# Varying a minibinder against a Nocardia ANTAR domain-containing protein

The target was an ANTAR domain-containing protein from Nocardia.

Target sequence: MYVCDWSITSALVDEFAERLPDREETDWRVSWLPGRLVTRAQAIAAMELVEMLYDRSVTDTDTVQATIAATAAQLGIRPIDVAVALSSRHPNP

Starting binder: SLPSLLKLASYLFTNPAAYEDVKESGKVKDFAKILADQLVAMARRTGELGKKEVKAIKKFRKNVDKLSDKEVGKKAKKFALKYEDVIKKAQ

Backbone model:
């Protein structure tokens, strides 16, 4: 995951986050959370979450499953809310 | 990303706390359909599932709306566990 002052990108997933130009320095958006302002810390958490889902089985261990829920909680959402957000981006292959 | 959605749908049916949230949100059938559709799509891309296995998933998908949420959840969990290794490899 590549984090800089204005953007967060990934070599693993097509998702990204970016800082909004005409707003406070803490105002970011995430590609899979359209229409939502987040803090920089939340944008990092959102990008970590989708990278974790790409690289790991979500049924692997209790530790991995707890990390998914805890990372979603940093966004103020639950794993079901993540699934709803991601499903709206990619309705079918 | 599509691999993330398949893996997350599997998680929703196999993690007890996540599944309670799915039930409370009224989304059991919605994510069962996603799981089934993504499993069929993966099978077509990789050839890893046989014809009988794909037919069973398609039959489930066709009947989701005719089943109770309880039956749907049980069947979705069985598919997620049965194909866990294939789901882990999805890209």
């Amino acid at each position: 995951m590549y984090v800089c002052d204005w953007s967060i990108t990934s070599a693993l997933v097509d998702e990204f986050a970016e800082r909004l130009p005409d707003r406070e320095e803490t105002d970011w958006r995430v590609s899979w959370l359209p229409g939502r302002l987040v803090t920089r810390a939340q944008a990092i958490a959102a990008m970590e979450l989708v990278e974790m889902l790409y690289d790991r089985s979500v049924t692997d261990t209790d530790t991995v499953q707890a990390t998914i829920a805890a990372t979603a909680a940093q966004l103020g959402i639950r794993p079901i809310d993540v699934a709803v957000a991601l499903s709206s981006r990619h309705p079918n292959p | 990303s599509l691999p993330s959605l398949l893996k997350l749908a599997s998680y929703l049916f196999t993690n007890p706390a996540a599944y309670e949230d799915v039930k409370e949100s009224g989304k059991v059938k919605d994510f069962a359909k996603i799981l089934a559709d993504q499993l069929v799509a993966m099978a077509r891309r990789t050839g890893e599932l046989g014809k009988k296995e794909v037919k069973a998933i398609k039959k489930f998908r066709k009947n989701v709306d005719k089943l109770s949420d309880k039956e749907v959840g049980k069947k979705a969990k069985k598919f997620a566990l049965k194909y866990e290794d294939v789901i882990k490899k999805a890209q």

All structures and effects on binding below are a prediction model's best guesses, not measurements.

## The binder's first two helices

The first candidate carried L12A, in helix 1 of the binder, where leucine rested against the target's P79 and I80. Predicted binding was reduced relative to the starting design, which remained the baseline. The binder could not be placed reliably on the target. Alanine was probably too short to cover these two nonpolar residues.

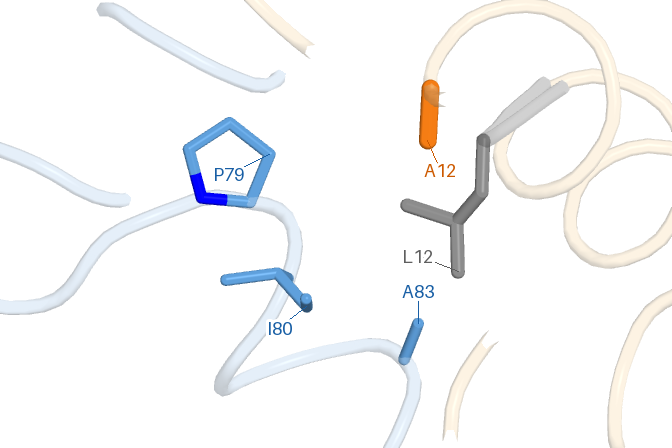
L12A beside target P79, I80 and A83, with the old side chain gray, the new one orange and the target's residues blue. The close-ups each come from a single predicted structure, whose polar contacts are dashed; only those that persist from model to model count as bonds in the text.

L12V replaced the same leucine, over target P79 and I80, with valine. With this change in place, the binder was predicted to underperform the baseline, and its position was again uncertain. Valine is hydrophobic but shorter than leucine and less suited to a helix, so nonpolar character alone seemed insufficient.

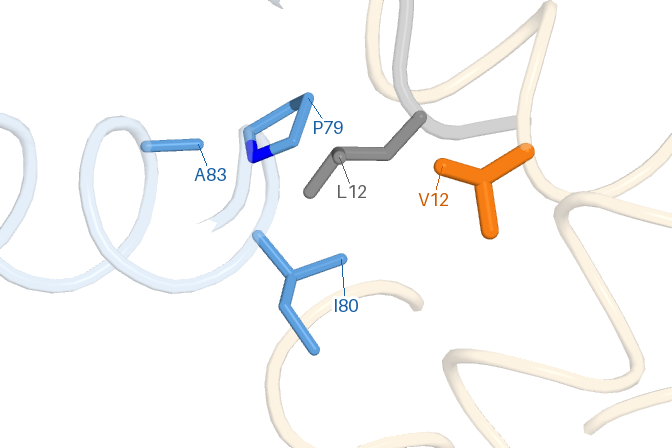
L12V with target P79, I80 and A83.

K7M/D21N altered two charged residues. K7, in helix 1, had hydrogen-bonded to the backbone of target Y54 and touched V58, while D21, in helix 2, had formed a salt bridge with target R78. The modelled complex showed impaired binding and no dependable arrangement. Losing either polar interaction could have been responsible.

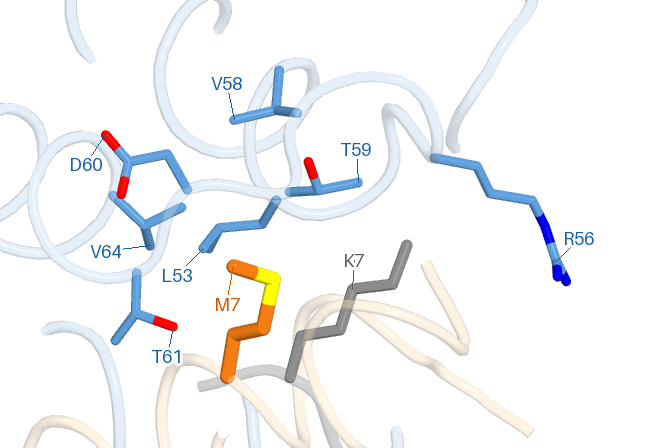
K7M among target residues including R56, V58, T59 and T61.

D21S changed only the aspartate paired with target R78. Carrying it, the binder was expected to bind less well than the baseline, and no trustworthy pose emerged. A neutral serine cannot form a salt bridge, which suggested that the negative charge was useful here.

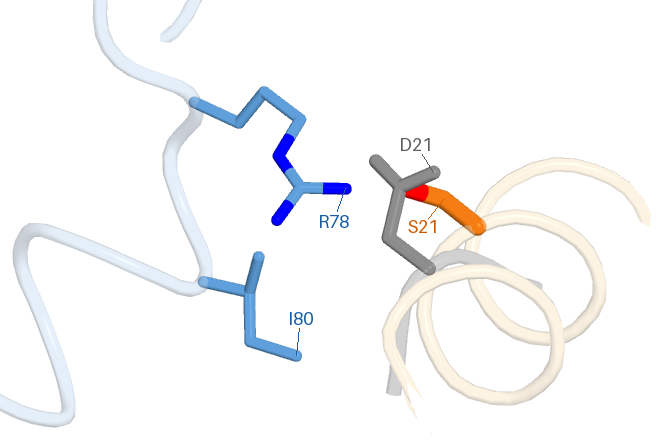
D21S near target R78 and I80.

L8G/V22I changed a helix 1 leucine nestled against target L53, V82 and A83, along with a helix 2 valine that grazed target I80. Predicted binding fell sharply, leaving the binder's placement unresolved. Glycine removes a hydrophobic side chain and tends to loosen helices, making L8G a plausible cause, although its effect was not separated from that of V22I.

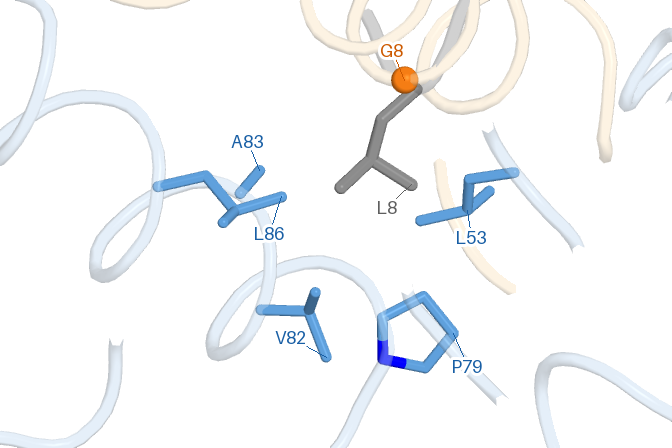
L8G laid onto the earlier design's pose, with target L53, V82, A83 and L86.

## The chain ends and the central contacts

Q91N shortened the binder's last residue, a loop glutamine that only brushed target Y54. With it in place, the binder far outperformed the baseline in the prediction, and this candidate became the new baseline. N91 lay against target R56. Elsewhere, binder F31 gained contact with target S87, and binder L8 lost contact with target L53. The shorter amide may have fitted better beside the target's loop, though these small differences hardly explained so large a gain.

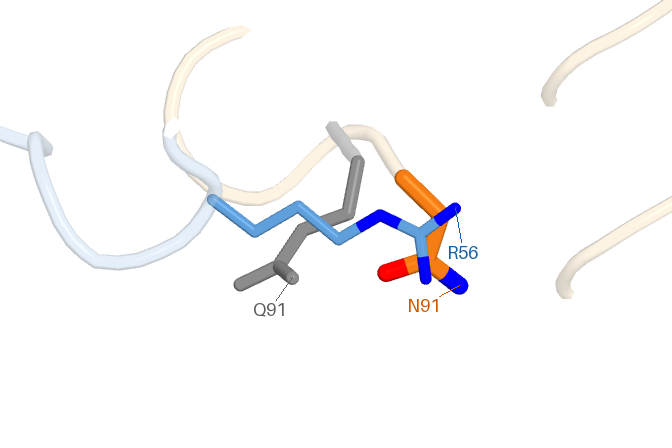
Q91N beside target R56, with the old binder laid onto the new pose.

Y11R replaced a helix 1 tyrosine that lay across target Q65, I68 and P79. Following this change, the complex showed severely impaired predicted binding and had no reliable geometry. A flexible, charged arginine was presumably a poor substitute for an aromatic ring on this partly nonpolar surface.

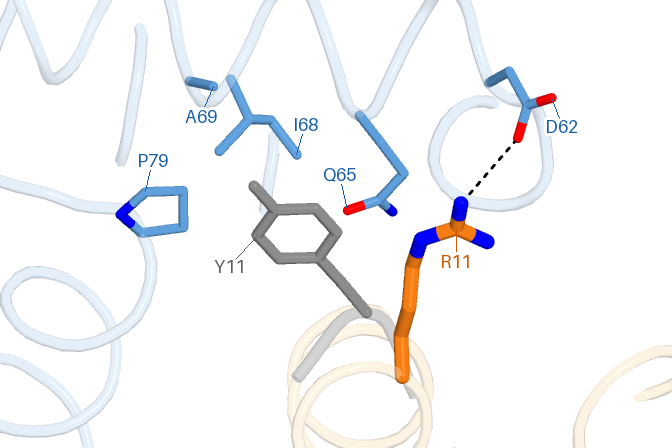
Y11R with target D62, Q65, I68, A69 and P79.

L8K put lysine in place of the leucine that now touched target I68 and A83. Carrying it, the binder was predicted to be far weaker than the baseline and could not be positioned with confidence. Burying a charge among nonpolar side chains is costly, which probably counted against lysine here.

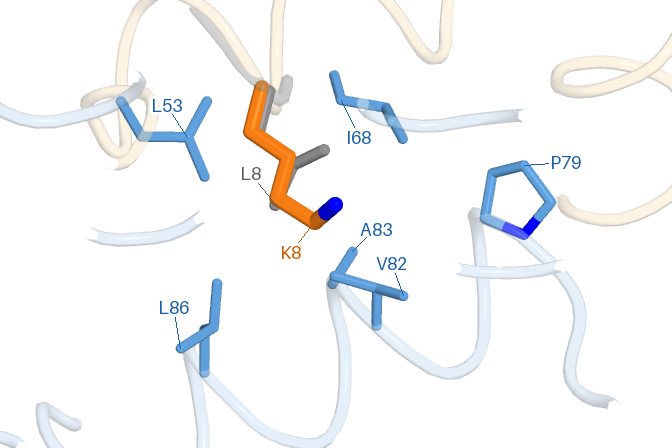
L8K laid onto the earlier design's pose, among target L53, I68, V82 and A83.

K27I/F31Y changed helix 3, where K27 had skimmed target I80 and F31 had covered target I80, A83, V84 and S87. Computed binding was greatly reduced. I27 settled against I80, while Y31 kept V84 and S87 and hydrogen-bonded to the latter. The binder shifted, however, losing the bond from its K7 to the backbone of target V58, the contact of its L8 with target I68, and the salt bridge from its E24 to target R78. The local gains apparently did not repay these wider losses.

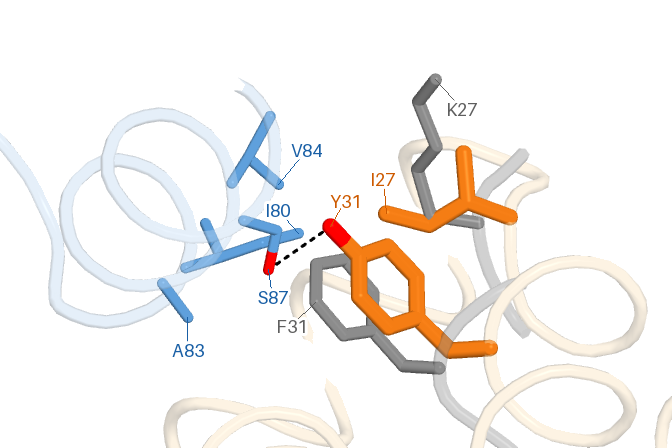
K27I/F31Y facing target I80, A83, V84 and S87.

S1V changed the binder's first residue, a loop serine with no lasting target contact. With valine in place, the binder was modelled as underperforming the baseline. V1 touched target N92 and P93 and bonded through its backbone to target Y54. Binder L2 also reached target L53, and binder K7 reached target T59 and T61. Against this, binder F31 lost target S87 and binder K88 lost target T61. The contacts did not clearly explain the decline.

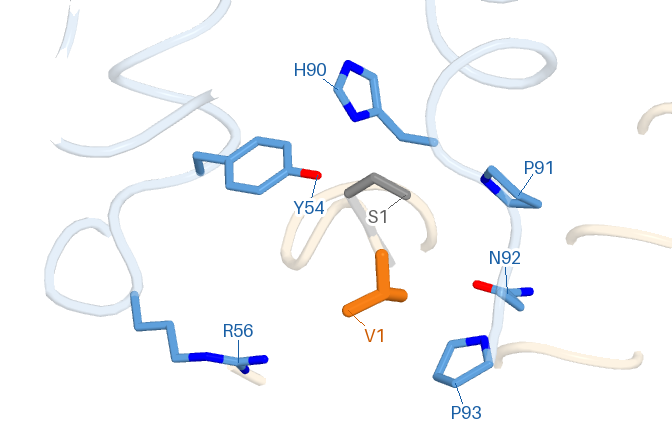
S1V near target Y54, R56, H90, N92 and P93.

D21Q returned to the helix 2 aspartate, which in this baseline leaned on target I80. Following the change, the complex showed much poorer predicted binding, with no well-defined pose. As with serine and asparagine, removing a negative charge near target R78 may have mattered, even though D21 made no salt bridge in this baseline.

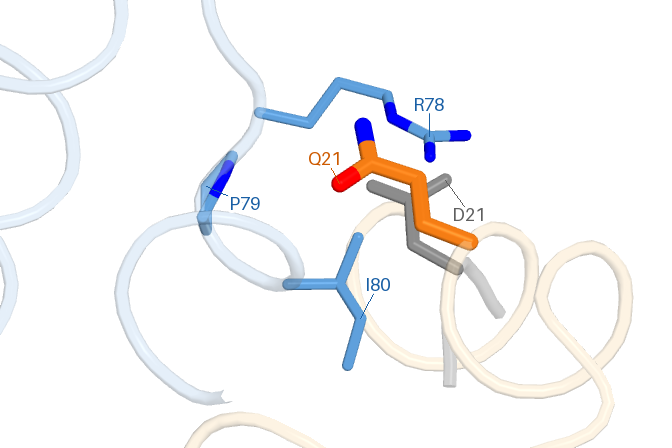
D21Q beside target R78, P79 and I80.

F31Y was then tried alone, adding a hydroxyl to the ring that covered target I80, A83, V84 and S87. Carrying it, the binder was heavily impaired in predicted binding relative to the baseline, and its placement was uncertain. Tyrosine was thus unfavorable even without K27I, perhaps because the site had no room for a longer aromatic side chain.

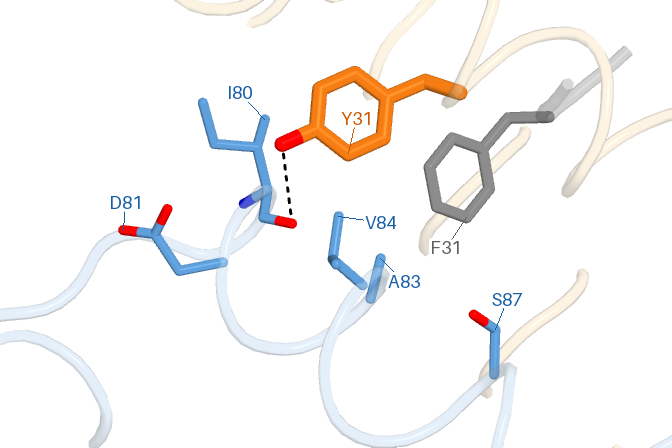
F31Y with target I80, D81, A83, V84 and S87.

## Along the face of helix 1

Y11H put a smaller ring where tyrosine met target Q65, I68 and P79. Binding after this change was predicted to drop steeply. H11 kept only Q65, and the binder moved. Its L2 gained target L53 and L86 and its S4 bonded to the backbone of target D55, but its L8 lost target I68 and A83 and its D21 lost target I80. Histidine seemed too small or too polar to hold the nonpolar part of the site.

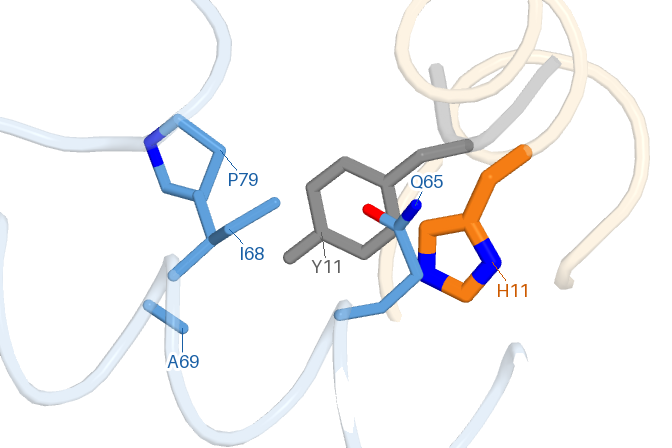
Y11H against target Q65, I68, A69 and P79.

K7D reversed the charge of a lysine that now hydrogen-bonded to the backbone of target D55 and V58. With it in place, the binder fell far short of the baseline in the prediction, and no credible pose was found. Aspartate cannot donate hydrogen bonds to backbone carbonyls, and its negative charge may have been repelled by this loop.

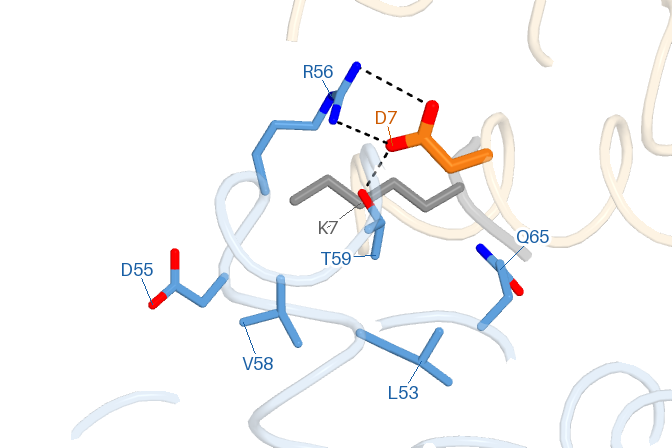
K7D near target D55, R56, V58 and T59.

Y11Q exchanged the tyrosine over target Q65, I68 and P79 for an amide side chain. The resulting complex showed greatly weakened computed binding and an uncertain arrangement. Together with arginine and histidine, glutamine pointed to a need for a broad, largely nonpolar ring at this position.

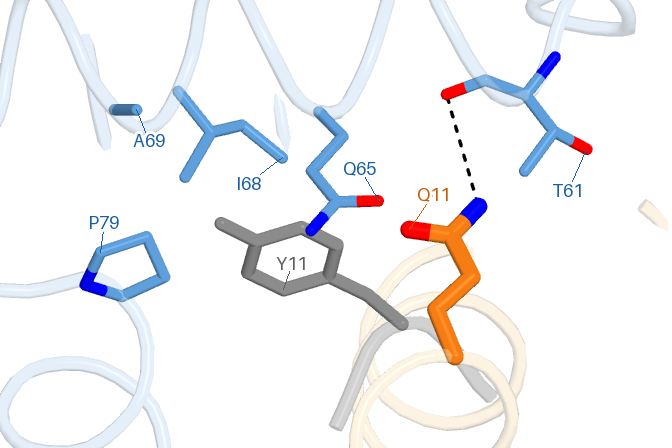
Y11Q with target T61, Q65, I68, A69 and P79.

P3Y/V22I enlarged two residues with only glancing contacts, P3 in helix 1 near target L53 and V22 in helix 2 near target I80. Carrying both, the binder was expected to bind far less well than the baseline. There was no reliable pose to explain why. Crowding was possible at either site, and V22I was never tested alone.

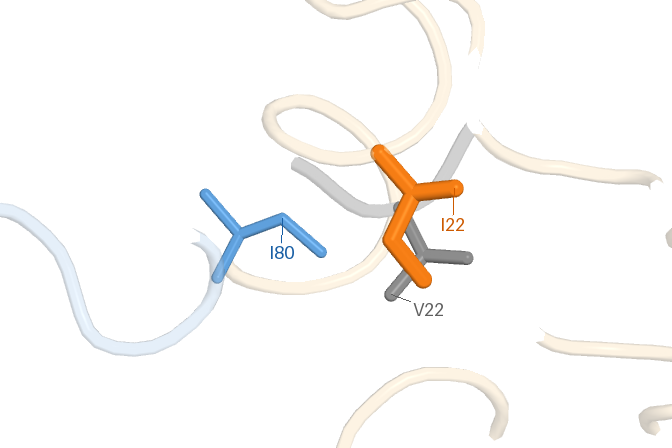
V22I beside target I80.

## Helix 3 and the start of helix 1

F31A, made on the baseline that still carried only Q91N, removed the ring lying over target I80, A83, V84 and S87. Predicted binding improved greatly, and the change was carried forward. A31 merely grazed I80, but binder L2 now pressed against target V50, L53 and L86. Binder L8, D21 and K88 lost their contacts with target I68, I80 and T61, respectively. Considering tyrosine as well, a bulky residue at position 31 may have kept the rest of the binder from seating well, despite its own extensive contacts.

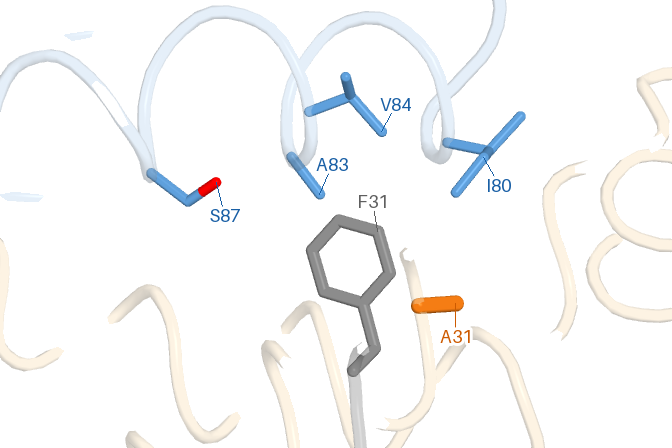
F31A facing target I80, A83, V84 and S87.

S4N/V86Q paired changes in helices 1 and 5. S4 had touched target L53, shared a backbone-to-backbone hydrogen bond with it, and bonded to the backbone of target D55, whereas V86 had no persistent target contact. With both changes in place, the binder was predicted to outperform the baseline and replaced it.

N4 kept the serine's interactions, added hydrogen bonds to the backbone of target M52 and V58, and touched target V64. Binder K7 gave up its own bond to V58, and Q86 made no stable contact. Asparagine's longer reach and its ability to both donate and accept bonds probably suited the target's exposed backbone, but a contribution from V86Q could not be excluded.

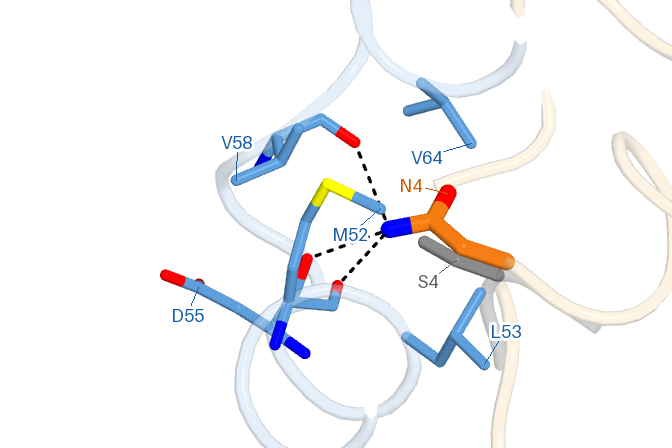
S4N among target M52, L53, D55, V58 and V64.

K7M replaced a lysine that by now lay against target T61 and V64 and bonded through its backbone to target Q65. Following this change, the complex showed essentially unchanged predicted binding, so the baseline kept lysine. M7 preserved those interactions and added contact with target T59. In this setting, a long side chain seemed to matter more than a positive charge.

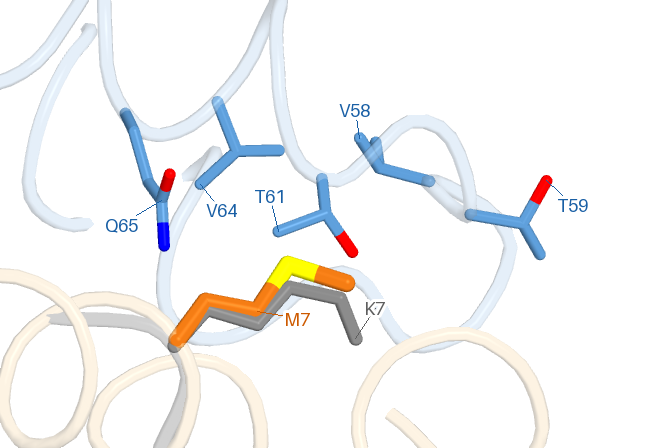
K7M with target V58, T59, T61, V64 and Q65.

## The assembled interface

The best design overall carried S4N/F31A/V86Q/Q91N. It was predicted to bind far better than the start, with a confidently modelled interface.

Final binder: SLPNLLKLASYLFTNPAAYEDVKESGKVKDAAKILADQLVAMARRTGELGKKEVKAIKKFRKNVDKLSDKEVGKKAKKFALKYEDQIKKAN

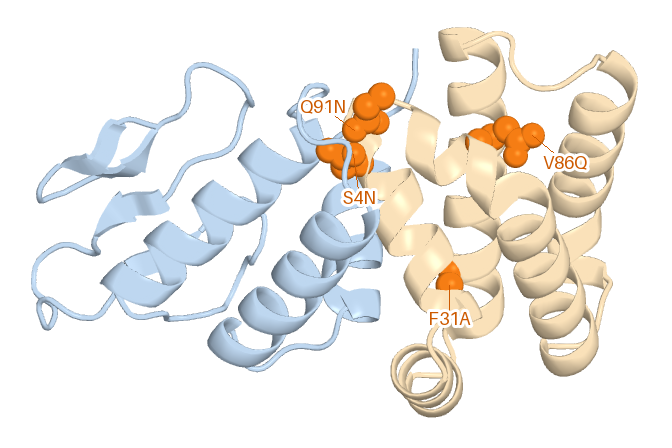
The whole final complex, with the target pale blue, the binder pale orange and the side chains that differ from the start as orange spheres.

The predictions favored an interface carried by the binder's N-terminal segment and helix 1. L2 filled the patch around target V50, L53 and L86, while L8 and L12 covered target I68, P79, I80, V82 and A83. Tyrosine was preferred at position 11, against target Q65 and P79. Near the target's D55 to T59 loop, the favored design used asparagines at positions 4 and 91 to bond to the backbone, with a long side chain, lysine or methionine, at position 7. Elsewhere, the predictions preferred aspartate at position 21, near target R78, and a small alanine at position 31.

They argued against shortening L12, putting a charge or probably glycine at position 8, replacing Y11 with a more polar residue, making position 7 acidic, neutralizing D21, and placing valine at position 1 or an aromatic ring at position 31. Extra contacts at one residue were no guarantee of better predicted binding, which appeared to depend on how the whole binder sat on the target.